The binder covered a surface made almost entirely of β-strands on a cold shock domain-containing protein from Bacillota. This surface mixed hydrophobic and aromatic side chains with charged ones, and it exposed backbone groups available for hydrogen bonding. The binder was a nanobody of 124 residues that approached it with all three CDR loops.

Target sequence: MKGTVKWFSAKRGYGFLVDADGIDYFVHYSEIQSEGFKTLRNNMEVSFMVEEDEKGRSIAKCVVPISEETSEEE

Starting nanobody: QVQLQQSGGGLVQAGGSLRLSCAASGRTSRPAVVGWFRQAPGKEREFVGGIRRILGTTTYADSVRGRFTISRDDAKATVYLQMNSLKPEDTAVYYCATDEENYAYKDFDDFDIWGQGTQVTVSS

This is the structural model for those sequences.
Amino acid sequence: MKGTVKWFSAKRGYGFLVDADGIDYFVHYSEIQSEGFKTLRNNMEVSFMVEEDEKGRSIAKCVVPISEETSEEE
Amino acid sequence: QVQLQQSGGGLVQAGGSLRLSCAASGRTSRPAVVGWFRQAPGKEREFVGGIRRILGTTTYADSVRGRFTISRDDAKATVYLQMNSLKPEDTAVYYCATDEENYAYKDFDDFDIWGQGTQVTVSS
């Protein structure tokens, strides 16, 4: 599914994505599929998967920058 | 702000069925997490079940599992609680609830947006 980065804190190692319906998704840095340092910029477009955690809550997995695959030097 | 408008409910004989509705509006018509709760006279409010929008996952309290079903109709911005095989102990005021912040990563607790409540009475 597709969304945008609402915010991400490299210092804290997590952030949130938002989809077109205004739903926020927790993303841990370990789920970011990028080369080098795992971070996301605000308003970056991403694709991601949703999985359930051990309590059935929805979390973002396999987060891939859609528009950033050619802009790794940011 | 998100608003929840409930409808349905009423009086039904034991063994009967009712469907409750919970329509969402305002800041979103598509809440990520919706929970159903009930409160019988003299008791604390208890969790009945809930639905998570993205995967469609439903969860139910043990006391209603197999009898109650939660579903969603996006065209009507409505979540339903289908109650089958009703028992007198299901008599309560039923509430739907969600969270203003619309997080997918949310337990079915500490909700801050509540519907107005609807009475369900099950006679023997």

Every structure and binding effect described here was computed, and none was measured. Residues were numbered sequentially along each chain, not by an antibody scheme. Each trial altered the incumbent, the best design up to that point.

## Trial 1: Arg52 and Arg53

In the binder's CDR2, Arg52 was changed to Gly and Arg53 to Leu. Arg52 had hydrogen-bonded to the backbone of target Gly56 and rested against Gly56 and Arg57, while Arg53 had formed a salt bridge with target Asp21.

For this pair, predicted binding was lower, and both changes were dropped. No reliable bound structure emerged. Neither replacement could supply arginine's polar interactions, a plausible cause, though their separate effects were unknown.

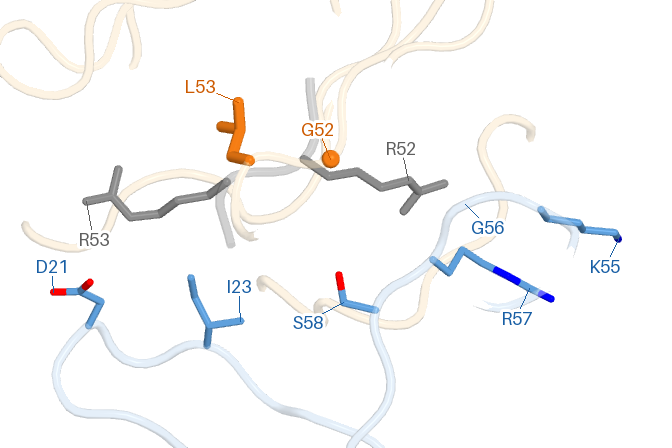
Arg52 to Gly and Arg53 to Leu near target Asp21, Gly56 and Arg57, with old side chains gray, new ones orange and target residues blue. Only one of the repeated predictions is pictured each time, with dashes for its possible hydrogen bonds; the text counts only contacts that most of the models share.

## Trial 2: Arg30 and Thr57

Binder Arg30 in CDR1 went to Asp, and Thr57 in CDR2 to Glu. Arg30 had made a salt bridge with target Asp21, and Thr57 a hydrogen bond with target Glu52.

Following these changes, the target was predicted to be bound worse than by the incumbent, and neither was kept. The variant could not be placed with confidence. Each change put an acid near a target acid, so repulsion at either site could have been responsible.

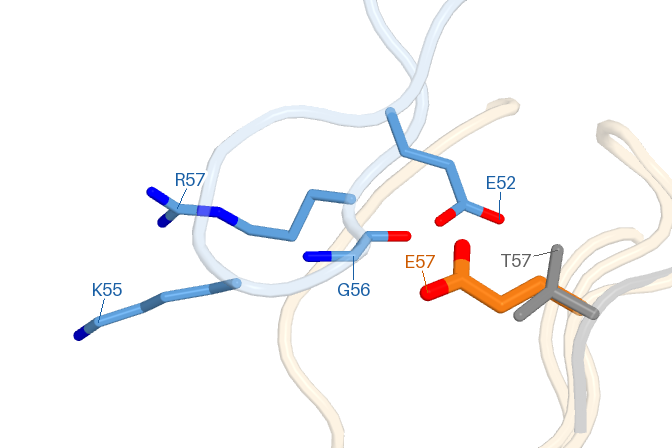
Thr57 to Glu near target Glu52, with the variant laid onto the earlier design's pose.

## Trial 3: Ile54

Ile54 in the binder's CDR2, which had nestled against target Met1, Tyr25 and Val50, was changed to Phe.

Here is what Phe did in the model: it lowered affinity, so Ile stayed. The binding geometry became uncertain. A rigid ring probably fitted this hydrophobic patch less well than a compact, branched side chain.

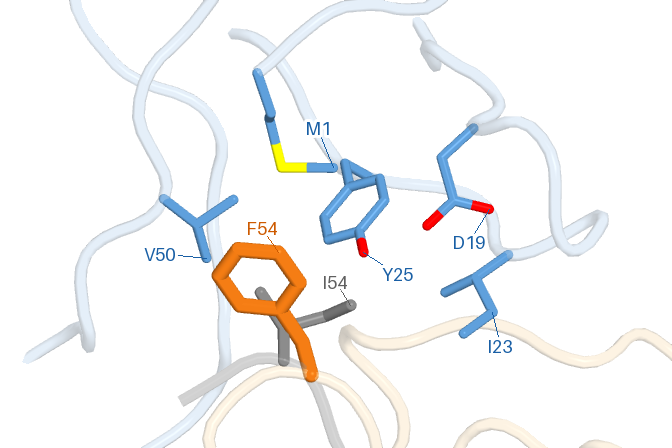
Ile54 to Phe beside target Met1, Tyr25 and Val50.

## Trial 4: Ile54 and Lys106

Binder Ile54 went to Lys, and Lys106 in CDR3 to Pro. Ile54 had occupied the same hydrophobic patch, whereas Lys106 had only grazed target Arg57.

Relative to the incumbent, the pair made the predicted interaction weaker and was discarded. No dependable complex was obtained. A charge among hydrophobic residues or a proline constraining CDR3 might each have explained it.

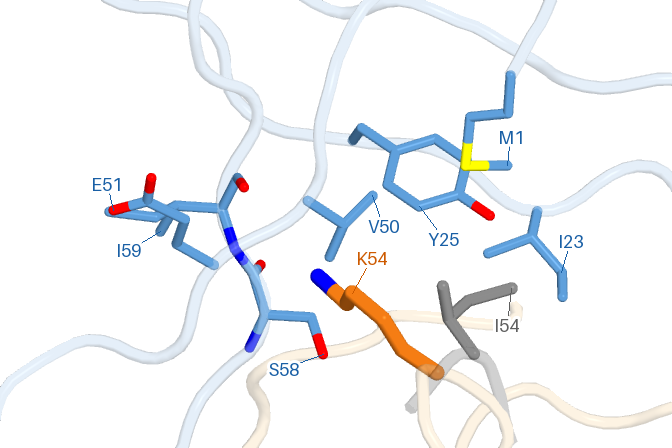
Ile54 to Lys near target Met1, Tyr25 and Val50, with the variant overlaid on the earlier design's pose.

## Trial 5: Leu55

Leu55 in the binder's CDR2 was changed to Phe. It had lain across target Val50, Glu51 and Glu52.

For Phe55, predicted binding was about steady, and the incumbent stood. The ring touched the same residues. Binder Glu101 gained a salt bridge to target Lys6 and Ala104 a backbone hydrogen bond to target Ser58, while Thr57 no longer packed against Glu52. This position seemed to have room for a ring without profiting from it.

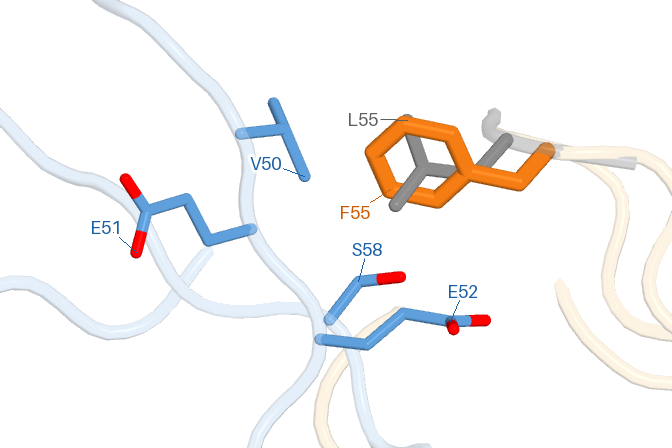
Leu55 to Phe alongside target Val50, Glu51 and Glu52.

## Trial 6: Asn102

Asn102 in the binder's CDR3 became Arg. It had hydrogen-bonded to the backbone of target Gly22, leaned on Ile23 and paired backbone to backbone with Asp24.

Following this change, the target was expected to be bound worse, and Asn was retained. The variant had no well-defined placement. Arginine was probably too long to reproduce the short amide's close fit against the target backbone.

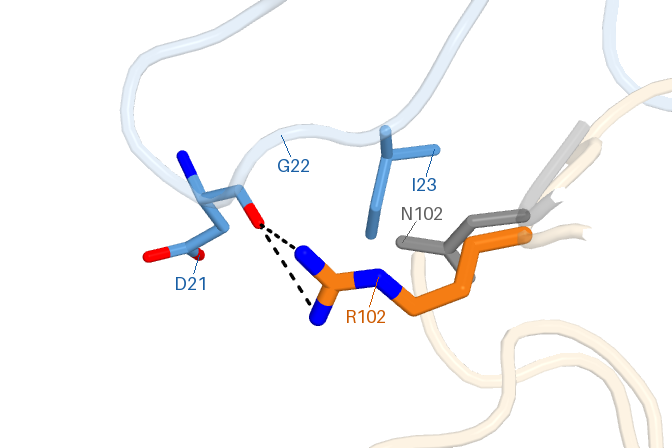
Asn102 to Arg near target Asp21, Gly22 and Ile23.

## Trial 7: Ala104

Ala104 in the binder's CDR3 was changed to Tyr. Its backbone had hydrogen-bonded to that of target Asp24, and it had sat against Tyr25.

Tyr lowered the computed affinity and was not carried forward. No convincing bound arrangement was found. With the two backbones so close, there was probably little space for a large ring.

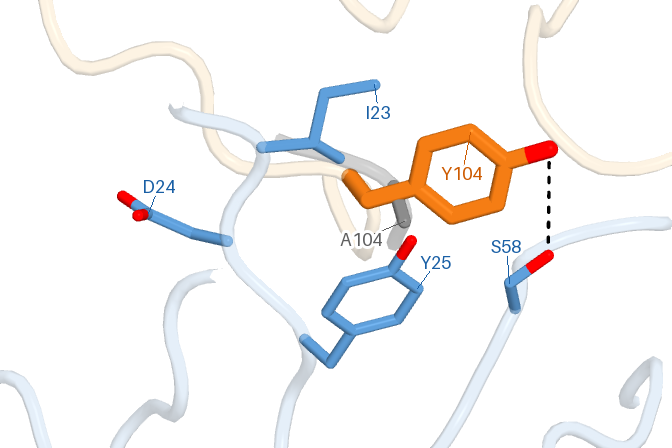
Ala104 to Tyr near target Asp24, Tyr25 and Ser58.

## Trial 8: Ala32

Ala32 in the binder's CDR1, which had touched target Ile23, became Asn.

Relative to the incumbent, Asn made the modelled interaction weaker, so Ala remained. The position of the binder was left uncertain. A larger, polar group likely suited this small hydrophobic contact poorly.

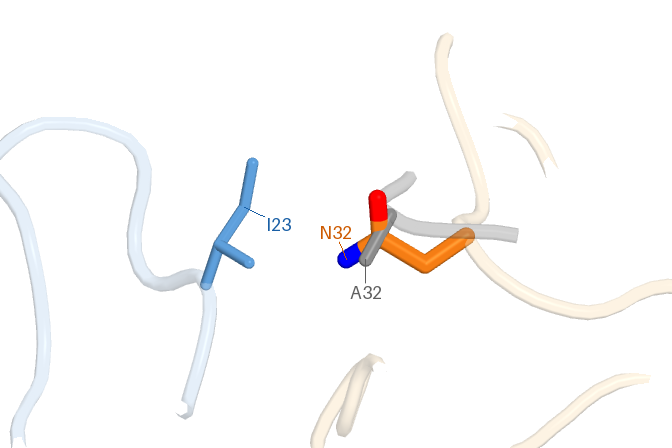
Ala32 to Asn next to target Ile23.

## Trial 9: Tyr103

Tyr103 in the binder's CDR3 was changed to Arg. It had rested on target Phe16 and Asp24.

For Arg103, predicted binding was much higher, and the variant became the incumbent. The arginine itself only brushed Asp24. Binder Tyr105, however, shifted its packing from target Arg57 and Ile59 to Phe16 and Tyr25, and gained a backbone hydrogen bond with Ser58. The benefit may have come from this resettling of CDR3, perhaps helped by a positive charge near Asp24.

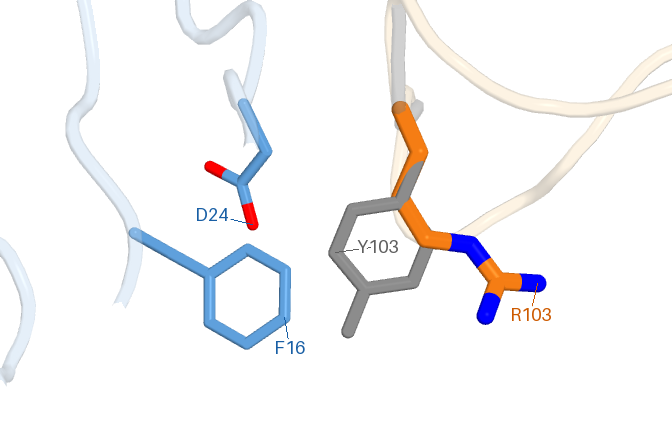
Tyr103 to Arg near target Phe16 and Asp24.

## Trial 10: Tyr105

Binder Tyr105, also in CDR3, went to Asp. It had contacted target Phe16, Tyr25 and Phe26, with a backbone hydrogen bond to Ser58.

Following this change, the target was predicted to be bound better than by the incumbent, and Asp105 was carried forward. The backbone bond survived, but the aromatic packing vanished. Binder Arg103 now lay against Phe16, and Asp107 lost its salt bridge to target Arg57. Removing the ring may have made room for Arg103, although the contacts did not fully explain the gain.

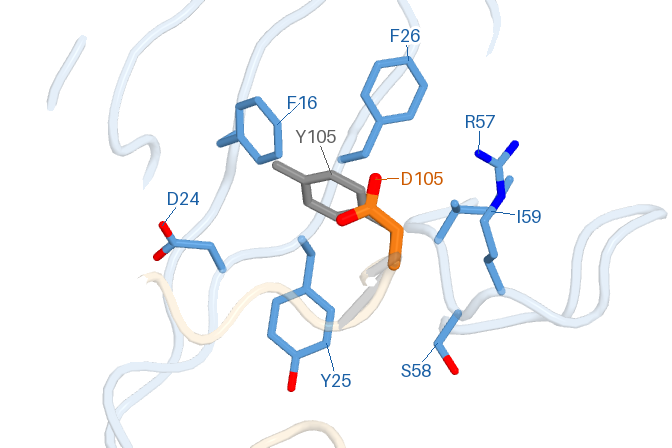
Tyr105 to Asp near target Phe16, Tyr25, Phe26 and Ser58.

## Trial 11: Glu101

Glu101 in the binder's CDR3, in only marginal contact with target Asp24, was changed to Asn.

Here is what Asn did to the binder: it left predicted affinity essentially unchanged, and it was not adopted. Its contact with Asp24 was just as faint, suggesting that this side chain contributed little.

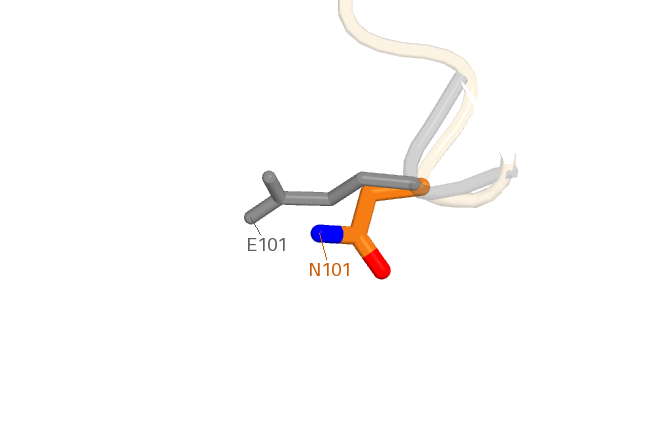
Glu101 to Asn, with no target residue close enough to be drawn.

## Trial 12: Ile54

Binder Ile54, which in this incumbent touched target Tyr25 and Val50, became Leu.

Relative to the incumbent, Leu made the predicted interaction much weaker and was rejected. It reached Met1 as well as Tyr25 and Val50, but neighbouring Leu55 lost its packing on target Val50 and Glu51. Binder Ala104 gained a backbone bond to Ser58, and Asp107 regained its salt bridge to Arg57. The different branching may have unsettled CDR2, though the contacts alone did not account for so large a loss.

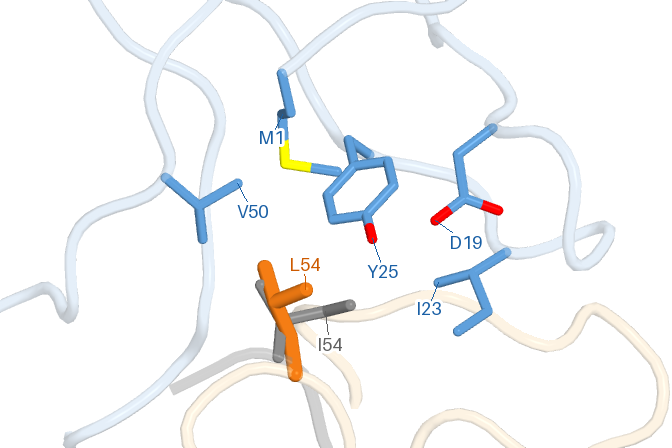
Ile54 to Leu beside target Met1, Tyr25 and Val50.

## Trial 13: Arg53 and Leu55

In the binder's CDR2, Arg53 went to Lys and Leu55 to Phe. Arg53 had by now only skimmed target Ile23, and Leu55 had covered Val50, Glu51 and Glu52.

For this combination, predicted binding was lower, and the incumbent stood. Lys53 settled against Ile23, Phe55 kept leucine's partners, and Ile54 picked up target Ser58. Binder Asp105 lost its backbone bond to Ser58, which may have been the cost. Neither change could be singled out, since Phe55 had been neutral alone only in the starting design.

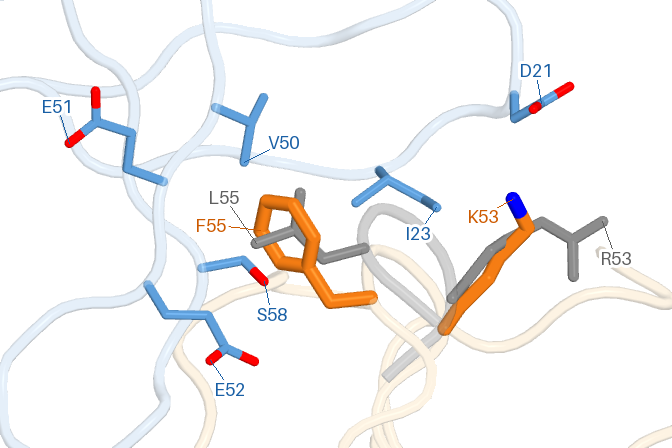
Arg53 to Lys and Leu55 to Phe near target Ile23, Val50, Glu51 and Glu52.

## Trial 14: Ala32

Binder Ala32, still against target Ile23, was changed to Lys.

Following this change, the target was expected to be bound far worse, and Ala was kept. No trustworthy complex resulted. As with Asn, the likely problem was a bigger, polar side chain where a methyl group had fitted.

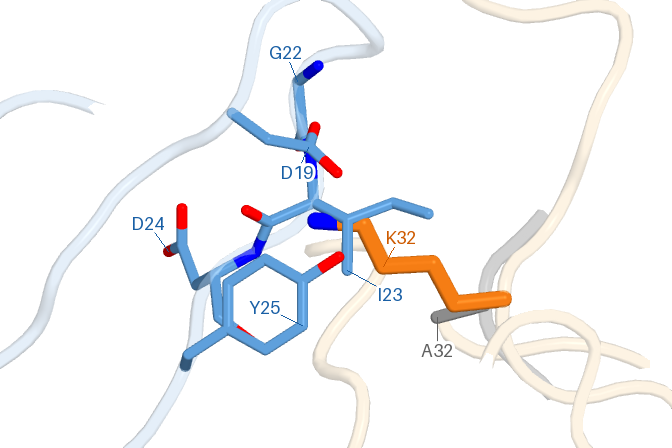
Ala32 to Lys near target Asp19, Ile23 and Tyr25, with the variant laid onto the earlier design's pose.

## Trial 15: Ala104

Binder Ala104 became Pro. It had paired with the backbone of target Asp24 and touched Tyr25 and Ser58.

Pro sharply lowered the computed affinity and was dropped. The binder could not be positioned reliably. Proline lacks a backbone NH and restricts the chain, so it probably disrupted the pairing with Asp24. Like Tyr, it also added bulk at a tight spot.

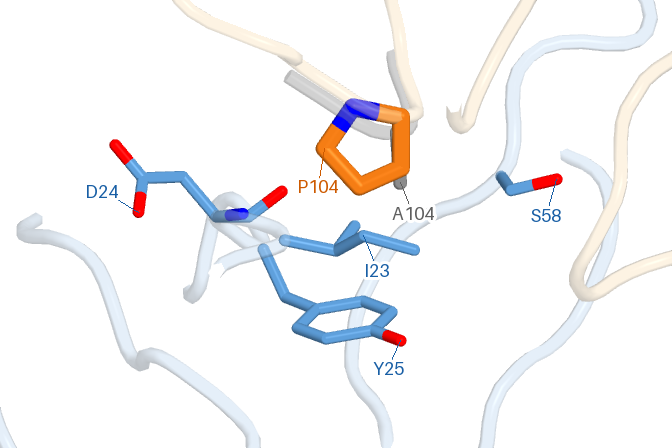
Ala104 to Pro near target Asp24, Tyr25 and Ser58, with the variant overlaid on the earlier design's pose.

## Trial 16: Arg52

Binder Arg52 in CDR2, which had hydrogen-bonded to the backbone of target Gly56, was changed to Asn.

Relative to the incumbent, Asn made the modelled interaction much weaker, so Arg stayed. No clear binding mode emerged. Asparagine can donate hydrogen bonds but was probably too short to reach Gly56.

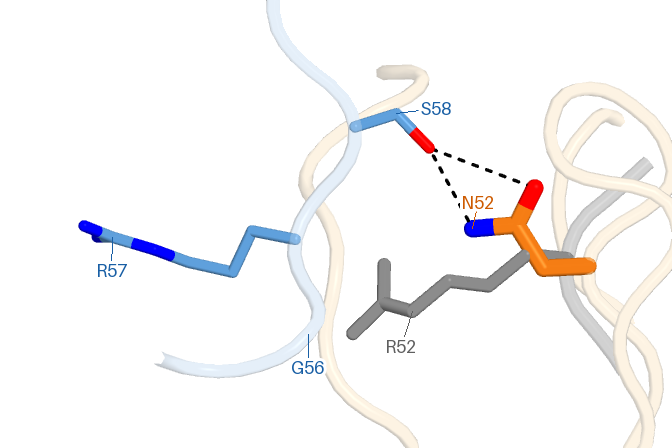
Arg52 to Asn near target Gly56, Arg57 and Ser58.

## Trial 17: Asp107

Asp107 in the binder's CDR3 went to Ala. In this incumbent it had scarcely reached target Arg57.

For Ala107, predicted binding was roughly steady, and the change was not kept. Alanine made no persistent contact with the target. With the salt bridge already gone, there had apparently been little to lose.

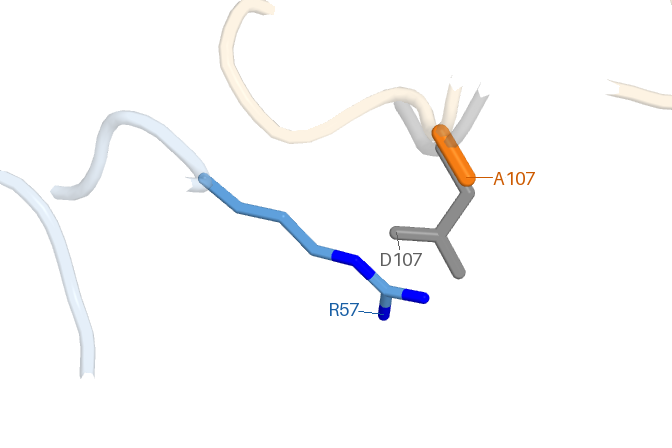
Asp107 to Ala near target Arg57.

## Trial 18: Arg30 and Arg53

Binder Arg30 in CDR1 was changed to Ile, and Arg53 in CDR2 to Lys. Arg30 had held a salt bridge with target Asp21, while Arg53 had lightly touched Ile23.

Following these changes, the target was predicted to be bound better than by the incumbent, and both were kept. Ile30 made no lasting target contact, while Lys53 took over the salt bridge to Asp21 and lay against Ile23. Removing Arg30 may have freed Asp21 for the lysine, which had formed no such bridge in trial 13. Neither change was tried alone, so the credit belonged to the pair.

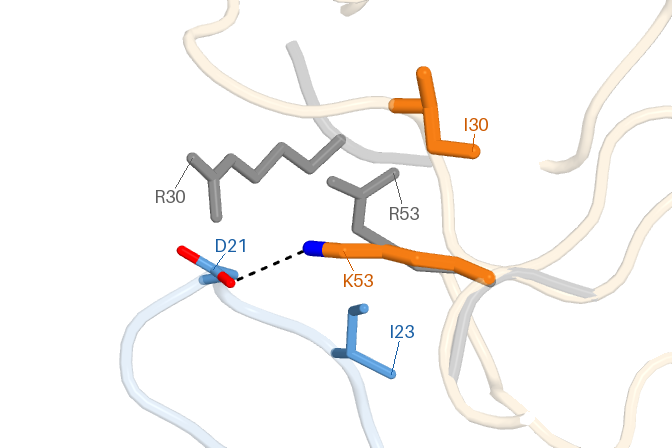
Arg30 to Ile and Arg53 to Lys near target Asp21 and Ile23.

## The best design

The best design overall carried Arg30 to Ile, Arg53 to Lys, Tyr103 to Arg and Tyr105 to Asp. It was predicted to bind far better than the start, although its modelled interface was only moderately confident.

Final nanobody: QVQLQQSGGGLVQAGGSLRLSCAASGRTSIPAVVGWFRQAPGKEREFVGGIRKILGTTTYADSVRGRFTISRDDAKATVYLQMNSLKPEDTAVYYCATDEENRADKDFDDFDIWGQGTQVTVSS

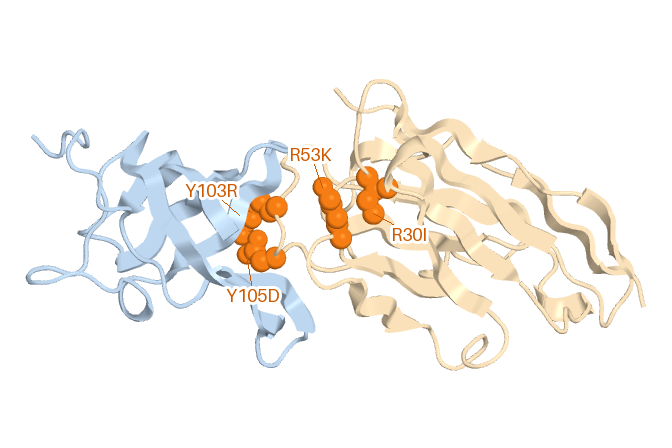
The whole final complex, with the target pale blue, the binder pale orange and the side chains that differ from the start as orange spheres.

## What the target wanted

The predictions favored a CDR3 held close to the target's backbone, with binder Asn102 bonding to Gly22 and Asp24, a small Ala104 to Asp24, and Asp105 to Ser58. Arg at 103, ending up against target Phe16, and then Asp at 105 were each preferred to tyrosine, even beside an aromatic surface.

In CDR2, they favored a long Arg52 reaching target Gly56, and specifically Ile at 54 against Met1, Tyr25 and Val50. Leu55 covered target Val50 to Glu52, with Thr57 hydrogen-bonding to Glu52. Target Asp21 was best served by binder Lys53 in combination with Ile30, and target Ile23 by a small Ala32. Binder positions 101 and 107 appeared to matter little.

The predictions argued against larger or polar residues at 32, a shorter side chain at 52, Phe or even Leu at 54, Arg at 102, and Tyr or Pro at 104. Less certainly, because these came in paired changes, they also disfavored a charge at 54 and acids facing target Asp21 or Glu52.